# Designing a minibinder for DNA-3-methyladenine glycosylase III

The target is bacterial DNA-3-methyladenine glycosylase III.

Target sequence: MSQNIEINKLIQFIEGKHDFSLIRSNICFYNNHLGAVLTDIILQAGLNYKTVVLPRVLRVYNNFEEADNLENLIFTINSVGLESFLNWKNHIKLKRFQSVINFLDESSIQTTSELLDYLNDSSNLKYFKSIPGIGDKTIDYFFKLMHVETIAVDRHIINFLNKAEIDYNSYQSAKRIVEFTADMLNVSRRDIDYSIWNYMSGNSFQNVLEF

Starting binder: SRRSSDEDEEALRKAKKLFNELADALIEAVDKNGLLEEEDDDDGSGEGRSRIRPLEEELIRVAQRIEYLRRR

The two are predicted to dock like this:
């Protein structure tokens, strides 16, 4: 019940915001490249995406084309070193990346498509979230890269909801408010997610994904 | 044509090399200017951002070129 009030508030805010445009989301062209996708989902938190994350993701995609499956990814990391592979030195994200690799290996997951299938089971999703630093946002972000119709509640979405004075009490309630708002506006959930990100960040990499 | 395919392969190799040079330059510039983390009130007015924006734009263009050449 209270969510309907918040959804209507968000719709009114969007419709009254002259400088906000609903735009089509980018297509992830590296979604079948395990090394690039893991680089993206692990590095994206707290970093400037266009400036810091995307160059590293594309560097992995372009320079380590064979690392599109777990066996080759492990081989590549063993050959060049994890710091060199990611071009990253901070231990927190390095350890998180290795923990995900270990999980995938123990679970016999070789590709992004296999990870997607694995995570469609609620028990498997719980097991994956047991990895330190892997939560609802990281998983929703992975689903977005795999072209699933969802949104990932990040600081841009939170700041947008705060700007619209929306009340929410959890990750899931914030996610649901935005998803239902997209549904009511008859736009895709991925598109509203991207539109909010684009508006709040002032950054766009739409040119990279348009061919 | 066979020659067109060979030219595409060389163009791809050159584009990847250029990409790596731009990525290295961008990474260095970001590190020098302390721009790793997202900023809450980012209006894009900083001196470091004016140096970085051209590199970002060119990197994206070269990435698009690489993907175009892969699809041919």
């Amino acid at each position: 019940m209270s969510q309907n009030i918040e959804i209507n508030k968000l719709i009114q805010f969007i419709e009254g915001k002259h400088d906000f445009s609903l735009i089509r989301s980018n297509i992830c062209f590296y979604n079948n490249h395990l090394g690039a996708v893991l680089t993206d989902i692990i590095l994206q938190a707290g970093l400037n995406y266009k400036t810091v994350v995307l160059p590293r993701v594309l560097r992995v995609y372009n320079n380590f084309e064979e690392a599109d499956n777990l066996e080759n990814l492990i081989f590549t990391i063993n050959s060049v070193g994890l710091e060199s592979f990611l071009n990253w030195k901070n231990h927190i994200k390095l350890k998180r990346f290795q923990s995900v690799i270990n999980f995938l290996d123990e679970s016999s997951i070789q590709t992004t498509s296999e990870l997607l299938d694995y995570l469609n089971d609620s028990s498997n999703l719980k097991y994956f979230k047991s990895i330190p630093g892997i939560g609802d946002k990281t998983i929703d972000y992975f689903f977005k890269l795999m072209h699933v119709e969802t949104i990932a509640v990040d600081r841009h979405i939170i700041n947008f909801l705060n700007k619209a004075e929306i009340d929410y009490n959890s990750y899931q309630s914030a996610k649901r408010i935005v998803e239902f708002t997209a549904d009511m506006l008859n736009v895709s959930r991925r598109d509203i997610d991207y539109s909010i990100w684009n508006y709040m960040s002032g950054n766009s990499f739409q040119n990279v994904l348009e061919f | 044509s066979r020659r067109s395919s060979d030219e595409d392969e060389e163009a791809l190799r050159k584009a990847k090399k250029l990409f790596n040079e731009l990525a290295d330059a961008l990474i260095e510039a970001v590190d020098k200017n302390g721009l790793l983390e997202e900023e809450d009130d980012d209006d894009g007015s900083g001196e470091g951002r004016s140096r970085i924006r051209p590199l970002e734009e060119e990197l994206i263009r070269v990435a698009q070129r690489i993907e175009y050449l892969r699809r041919r």

Every structure and every effect on binding described here is a computed prediction, not a measurement.

## Mutant 1: Glu38Ala

Problem: What does Glu38Ala do in the binder's loop?

Solution: It is predicted to be neutral, so the starting binder remains the working design. Glu38 forms a salt bridge with target Arg155 and a hydrogen bond to target His156. Alanine loses both, but still touches target Leu47 and gains a backbone hydrogen bond with target Gly46. The charged pair appears dispensable.

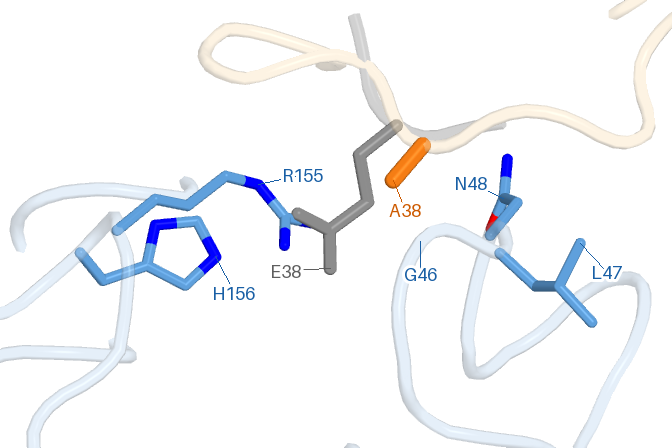
Glu38Ala near target Gly46, Leu47, Arg155 and His156, with the old side chain gray, the new one orange and target residues blue. In every panel, a dashed line is a polar contact in that particular model; the text goes by what most predictions agree on, which may be fewer bonds.

## Mutant 2: Glu67His

Problem: How does Glu67His, in helix 2, fare?

Solution: It ranks about the same and is not kept. Histidine rests against target Phe29 and Phe211 just as glutamate does, which suggests that this aromatic patch accepts either.

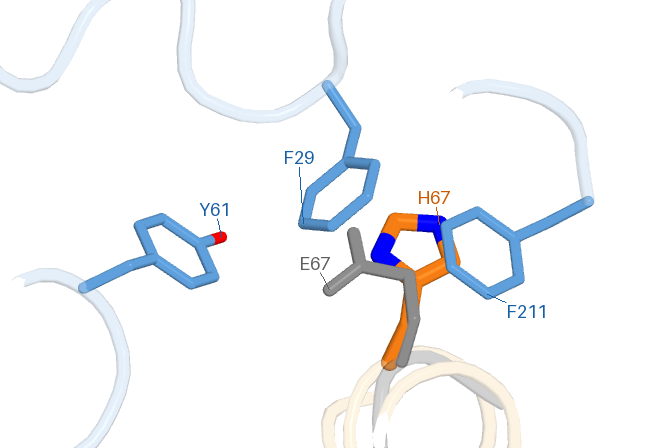
Glu67His beside target Phe29, Tyr61 and Phe211.

## Mutant 3: Ile27Gln

Problem: What follows from Ile27Gln in helix 1?

Solution: The substitution is computed to be favorable and enters the working design. Isoleucine only grazes target Arg56 and Asn87, whereas glutamine hydrogen-bonds to that arginine. An amide probably suits these polar neighbors better than a hydrocarbon does.

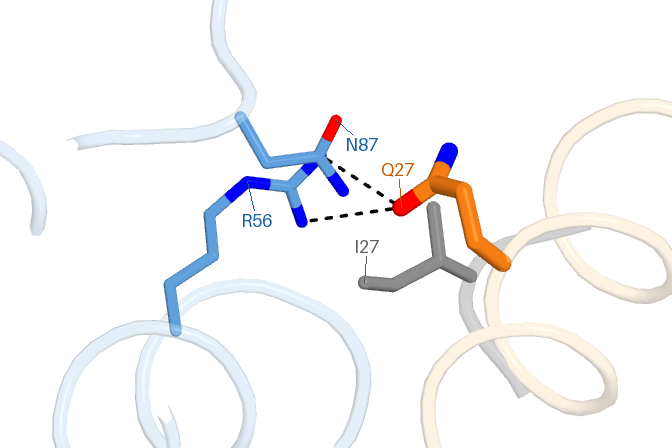
Ile27Gln beside target Arg56 and Asn87.

## Mutant 4: Leu36Glu/Ile60Val/Glu67His

Problem: What if Leu36Glu in the loop accompanies Ile60Val/Glu67His in helix 2?

Solution: The mutant ranks worse and is discarded. Glu36 keeps leucine's contacts with target Asn48, Val52 and Trp88, but puts a charge on a largely nonpolar surface. Val60 meets target Val208, and His67 retains a hydrogen bond to target Tyr61. Binder Arg70 loses its bond to target Asn62. No single substitution can be blamed from this result.

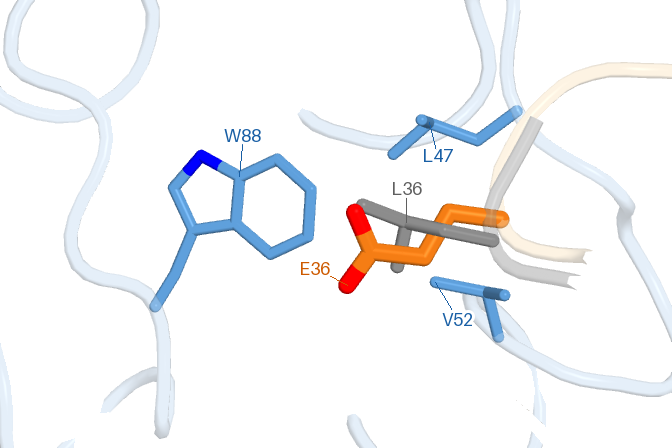
Leu36Glu near target Leu47, Val52 and Trp88.

## Mutant 5: Arg70Leu

Problem: What is the effect of Arg70Leu, near the end of helix 2?

Solution: It is predicted to be strongly deleterious and is rejected; the binder has no reliable placement. Arg70 lies against target Tyr61, hydrogen-bonds to target Asn62 and forms a salt bridge with target Glu65. Leucine can make neither polar interaction, so a likely anchor is gone.

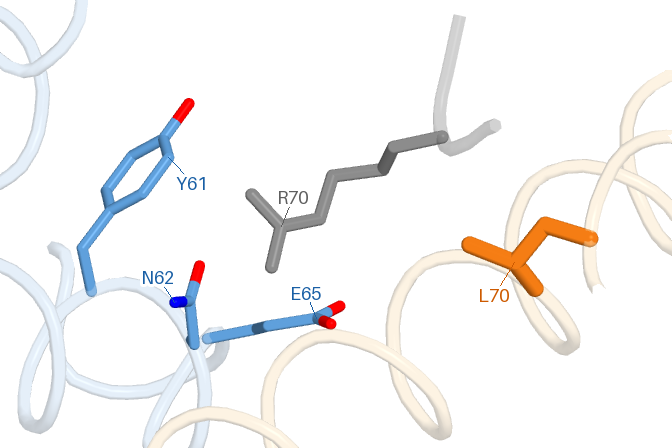
Arg70Leu, laid onto the earlier pose, beside target Tyr61, Asn62 and Glu65.

## Mutant 6: Lys16Leu/Gly48Ile/Ile60Val

Problem: How does Lys16Leu in helix 1 combine with Gly48Ile/Ile60Val in helix 2?

Solution: Together they are predicted to be helpful, and all are kept. Leu16 rests on target Asn62, giving up lysine's hydrogen bond there and its salt bridge with target Glu65. Val60 contacts target Val208, where isoleucine only brushed target Lys50 and Leu54, and binder Ala63 now meets target Leu58. Binder position 48 makes no lasting contact before or after. Better nonpolar packing may explain the gain, but the credit cannot be divided.

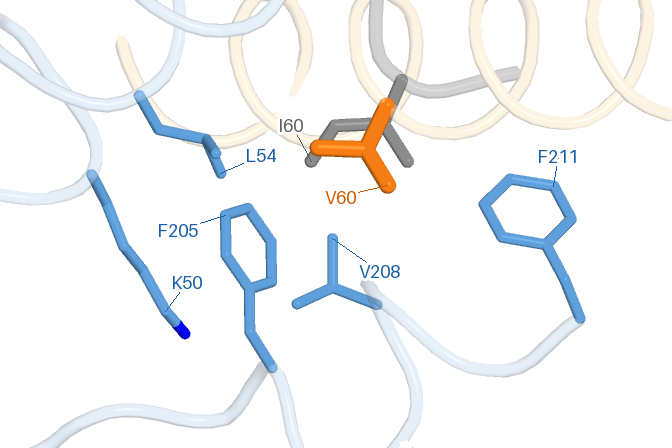
Ile60Val among target Lys50, Leu54, Phe205, Val208 and Phe211.

## Mutant 7: Glu67His

Problem: What does Glu67His do in this new background?

Solution: Here it ranks better and joins the working design. Histidine keeps glutamate's contact with target Phe29 and hydrogen bond to target Tyr61, while leaving target Phe211. Binder Gln64 also reaches target Phe29, and binder Gln27 switches its bond from target Arg56 to Asn87. The contacts do not clearly explain the gain, but comparison with mutant 2 shows that context matters.

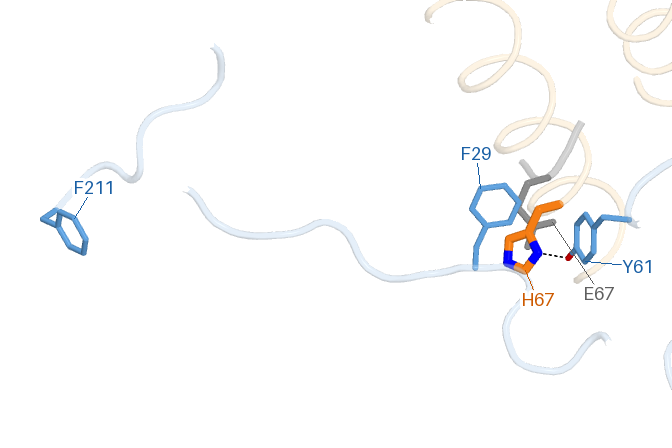
Glu67His beside target Phe29, Tyr61 and Phe211.

## Mutant 8: Asp24Glu/Glu39Gly/Leu59Ile/His67Asp

Problem: What comes of Asp24Glu/Glu39Gly/Leu59Ile/His67Asp, spanning both helices and the loop?

Solution: The combination is computed to be highly unfavorable, yields no dependable complex and is dropped. In the working design, Asp24 pairs with target Arg59, Leu59 covers target Pro55, and His67 engages target Phe29 and Tyr61. Glu39 only skims target Arg155. Altering reach or shape at several contact sites may be too much, though the cause is unresolved.

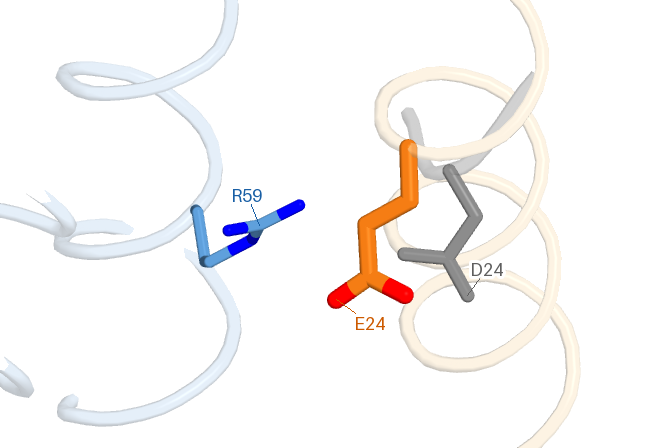
Asp24Glu, laid onto the earlier pose, beside target Arg59.

## Mutant 9: Glu38Ala/Ser50Ala/Ile52Gln/Arg71His

Problem: What happens when Glu38Ala in the loop joins Ser50Ala/Ile52Gln/Arg71His in helix 2?

Solution: The set is predicted to be beneficial and is carried forward. The binder shifts, and Ala38 loses glutamate's links to target Gly46, Leu47, Arg155 and His156. Ala50 and Gln52 hold no stable contact, and His71 only grazes target Tyr61. Elsewhere, binder Glu37 meets target Trp88, binder Arg49 meets target Asn48, and binder Gln27 regains target Arg56, while helix 1 loses contact with target Thr51 and Val52. Any benefit seems indirect, perhaps arising from the new seating.

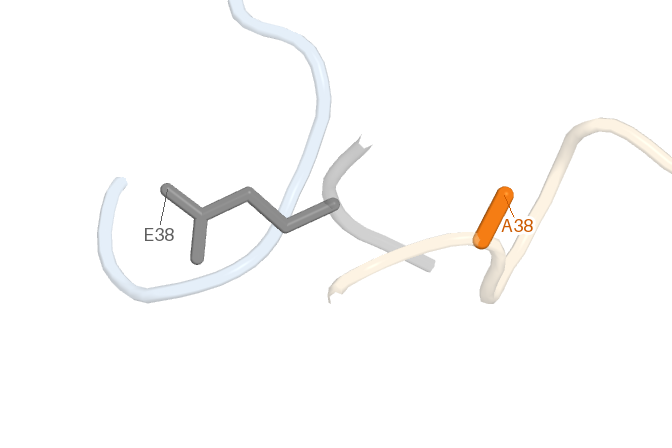
Glu38Ala, with the old binder laid onto the new pose and no target residue close enough to draw.

## Mutant 10: Leu36Glu

Problem: How does the loop substitution Leu36Glu fare alone?

Solution: It ranks worse and is set aside. Like leucine, glutamate touches target Trp88, and it adds contact with target Val52 and a backbone hydrogen bond with target Asn48. However, binder Glu37 and Arg49 lose their new contacts. The tryptophan probably prefers a nonpolar partner here, and extra hydrogen bonds do not guarantee improvement.

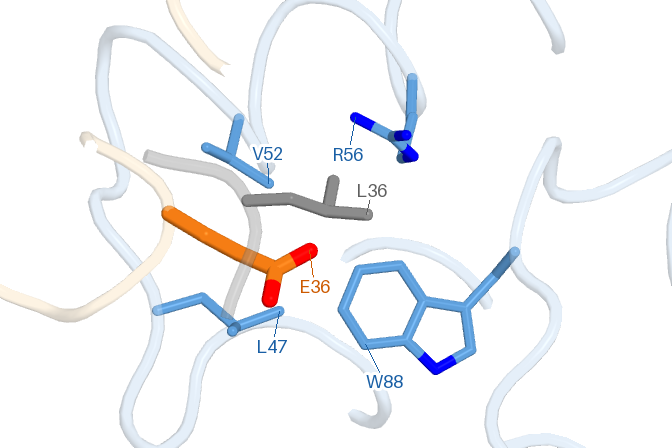
Leu36Glu near target Leu47, Val52, Arg56 and Trp88.

## Mutant 11: Asp6Pro/Leu36Glu/Glu39Gly

Problem: What if Asp6Pro in helix 1 accompanies Leu36Glu/Glu39Gly in the loop?

Solution: This is predicted to be harmful, and the working design stands. Glu36 repeats its contacts from mutant 10, with the same losses at binder Glu37 and Arg49. Binder Leu26 also leaves target Pro55. Positions 6 and 39 of the binder have little or no contact either way, so Leu36Glu could account for the decline.

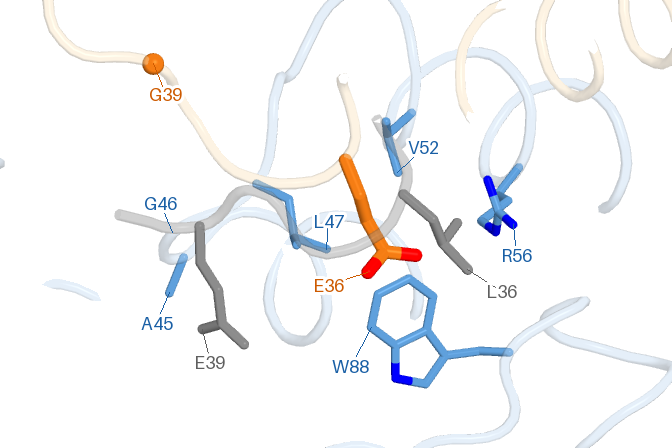
Leu36Glu and Glu39Gly near target Gly46, Leu47, Val52 and Trp88.

## Mutant 12: Leu22Ala/Leu36Glu/Glu39Gly/His67Asp

Problem: How does Leu22Ala in helix 1 fare with Leu36Glu/Glu39Gly/His67Asp?

Solution: The mutant ranks far worse, has no trustworthy pose and is discarded. Leu22 makes no regular target contact but might support the binder's fold. Both loop substitutions allowed a pose in mutant 11, so suspicion falls on Leu22Ala or His67Asp. Aspartate may be too short for target Phe29 and Tyr61, which accept both glutamate and histidine.

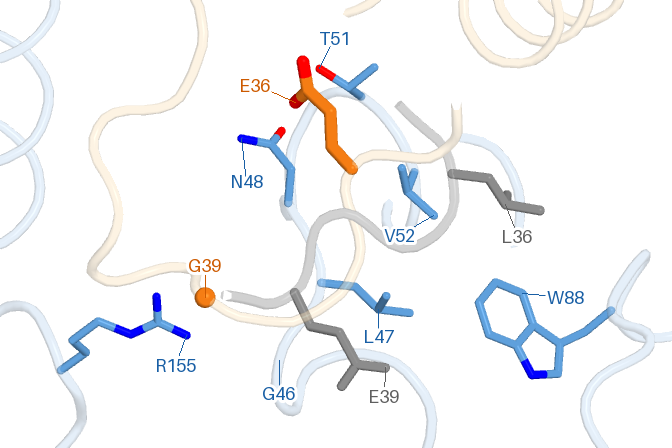
Leu36Glu and Glu39Gly, laid onto the earlier pose, near target Gly46, Val52, Trp88 and Arg155.

## Mutant 13: Leu35Val

Problem: What does Leu35Val do in the loop?

Solution: It is computed to be strongly unfavorable and is not kept. Leucine lightly touches target Thr51 and Val52; valine makes no persistent contact, and binder Leu36 loses target Trp88. The shorter, beta-branched side chain may reshape the loop, so even a light contact can mark a sensitive position.

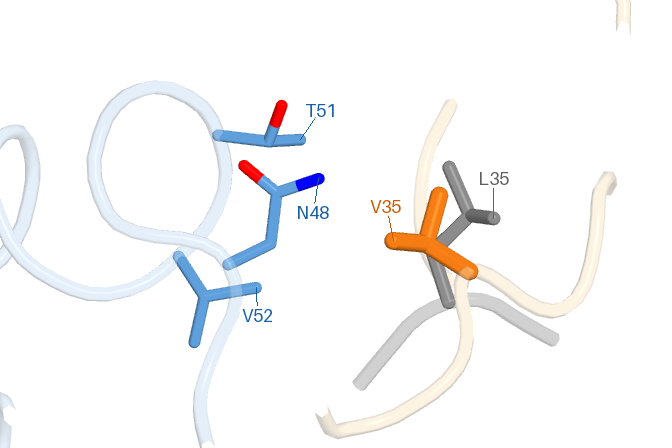
Leu35Val near target Asn48, Thr51 and Val52.

## Mutant 14: Leu35Val/Leu36Glu/Gln52Ile

Problem: What results from Leu35Val/Leu36Glu with Gln52Ile, a reversion in helix 2?

Solution: The predicted effect is harmful, though less so than Leu35Val alone, and nothing is kept. Val35 and Ile52 only brush the target around its Thr51. Glu36 contacts target Asn48 and Val52 instead of Trp88, which binder Glu37 also leaves. The contacts do not clearly explain the milder loss.

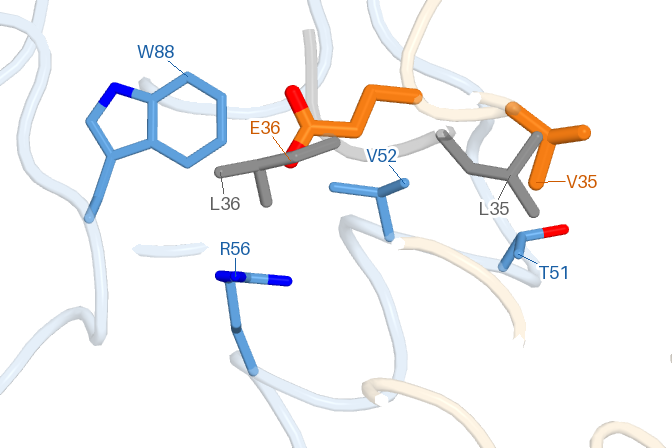
Leu36Glu and Leu35Val near target Thr51, Val52, Arg56 and Trp88.

## Mutant 15: Leu35Val/Leu36Glu/Asp43Gly

Problem: How do the loop substitutions Leu35Val/Leu36Glu/Asp43Gly act together?

Solution: They rank far worse and are rejected. The binder shifts, Val35 only grazes target Asn48, and Glu36 has no stable partner where leucine met target Trp88. Binder position 43 makes no steady contact in either form. Glycine might loosen the loop further, but Leu35Val alone already causes a large drop.

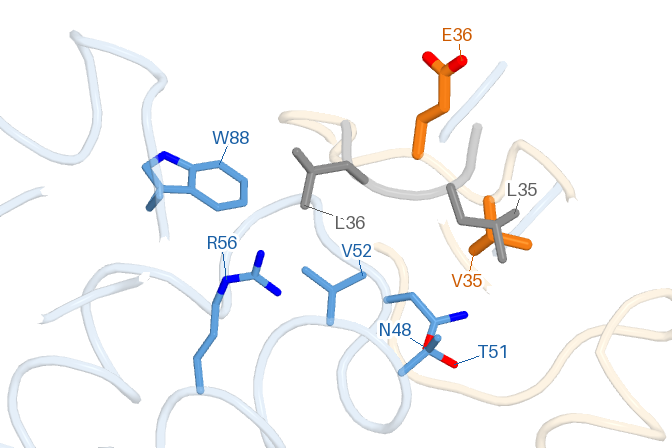
Leu36Glu and Leu35Val near target Asn48, Thr51, Val52, Arg56 and Trp88.

## What the target favors

Mutant 9 is the best design overall. It ranks far better than the start, and its interface is predicted with confidence.

Final binder: SRRSSDEDEEALRKALKLFNELADALQEAVDKNGLLEAEDDDDGSGEIRARQRPLEEELVRVAQRIHYLRHR

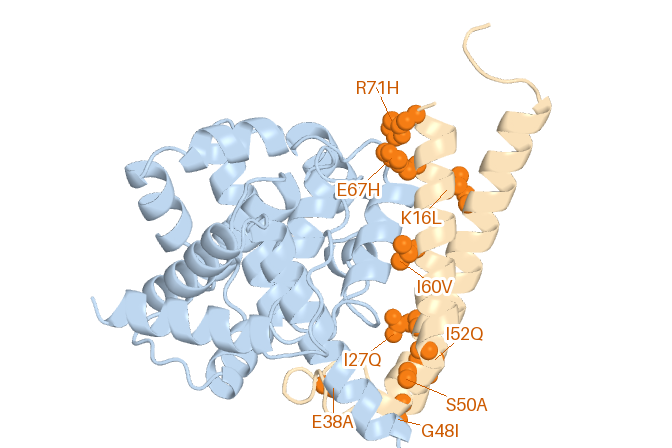
The final complex, with the target pale blue, the binder pale orange and side chains that differ from the start as orange spheres.

The predictions favor a nonpolar center: binder Phe19 and Ala63 on target Leu58, and binder Leu26 and Leu59 on target Pro55. Around it, binder Asn20, Asp24 and Glu56 make polar links to target Asn63, Arg59 and Thr51, respectively. None of these binder positions was tested alone.

Single substitutions give firmer guidance. The predictions favor arginine at binder position 70 for target Glu65, glutamine at 27 for target Arg56 and Asn87, and, in the later background, histidine at 67 for target Phe29 and Tyr61. They also favor leucines at binder positions 35 and 36, near target Val52 and Trp88, while the salt bridge to target Arg155 appears optional.

They disfavor leucine at binder position 70, valine at 35 and glutamate at 36. Aspartate at 67 is also suspect, although it appears only in combinations.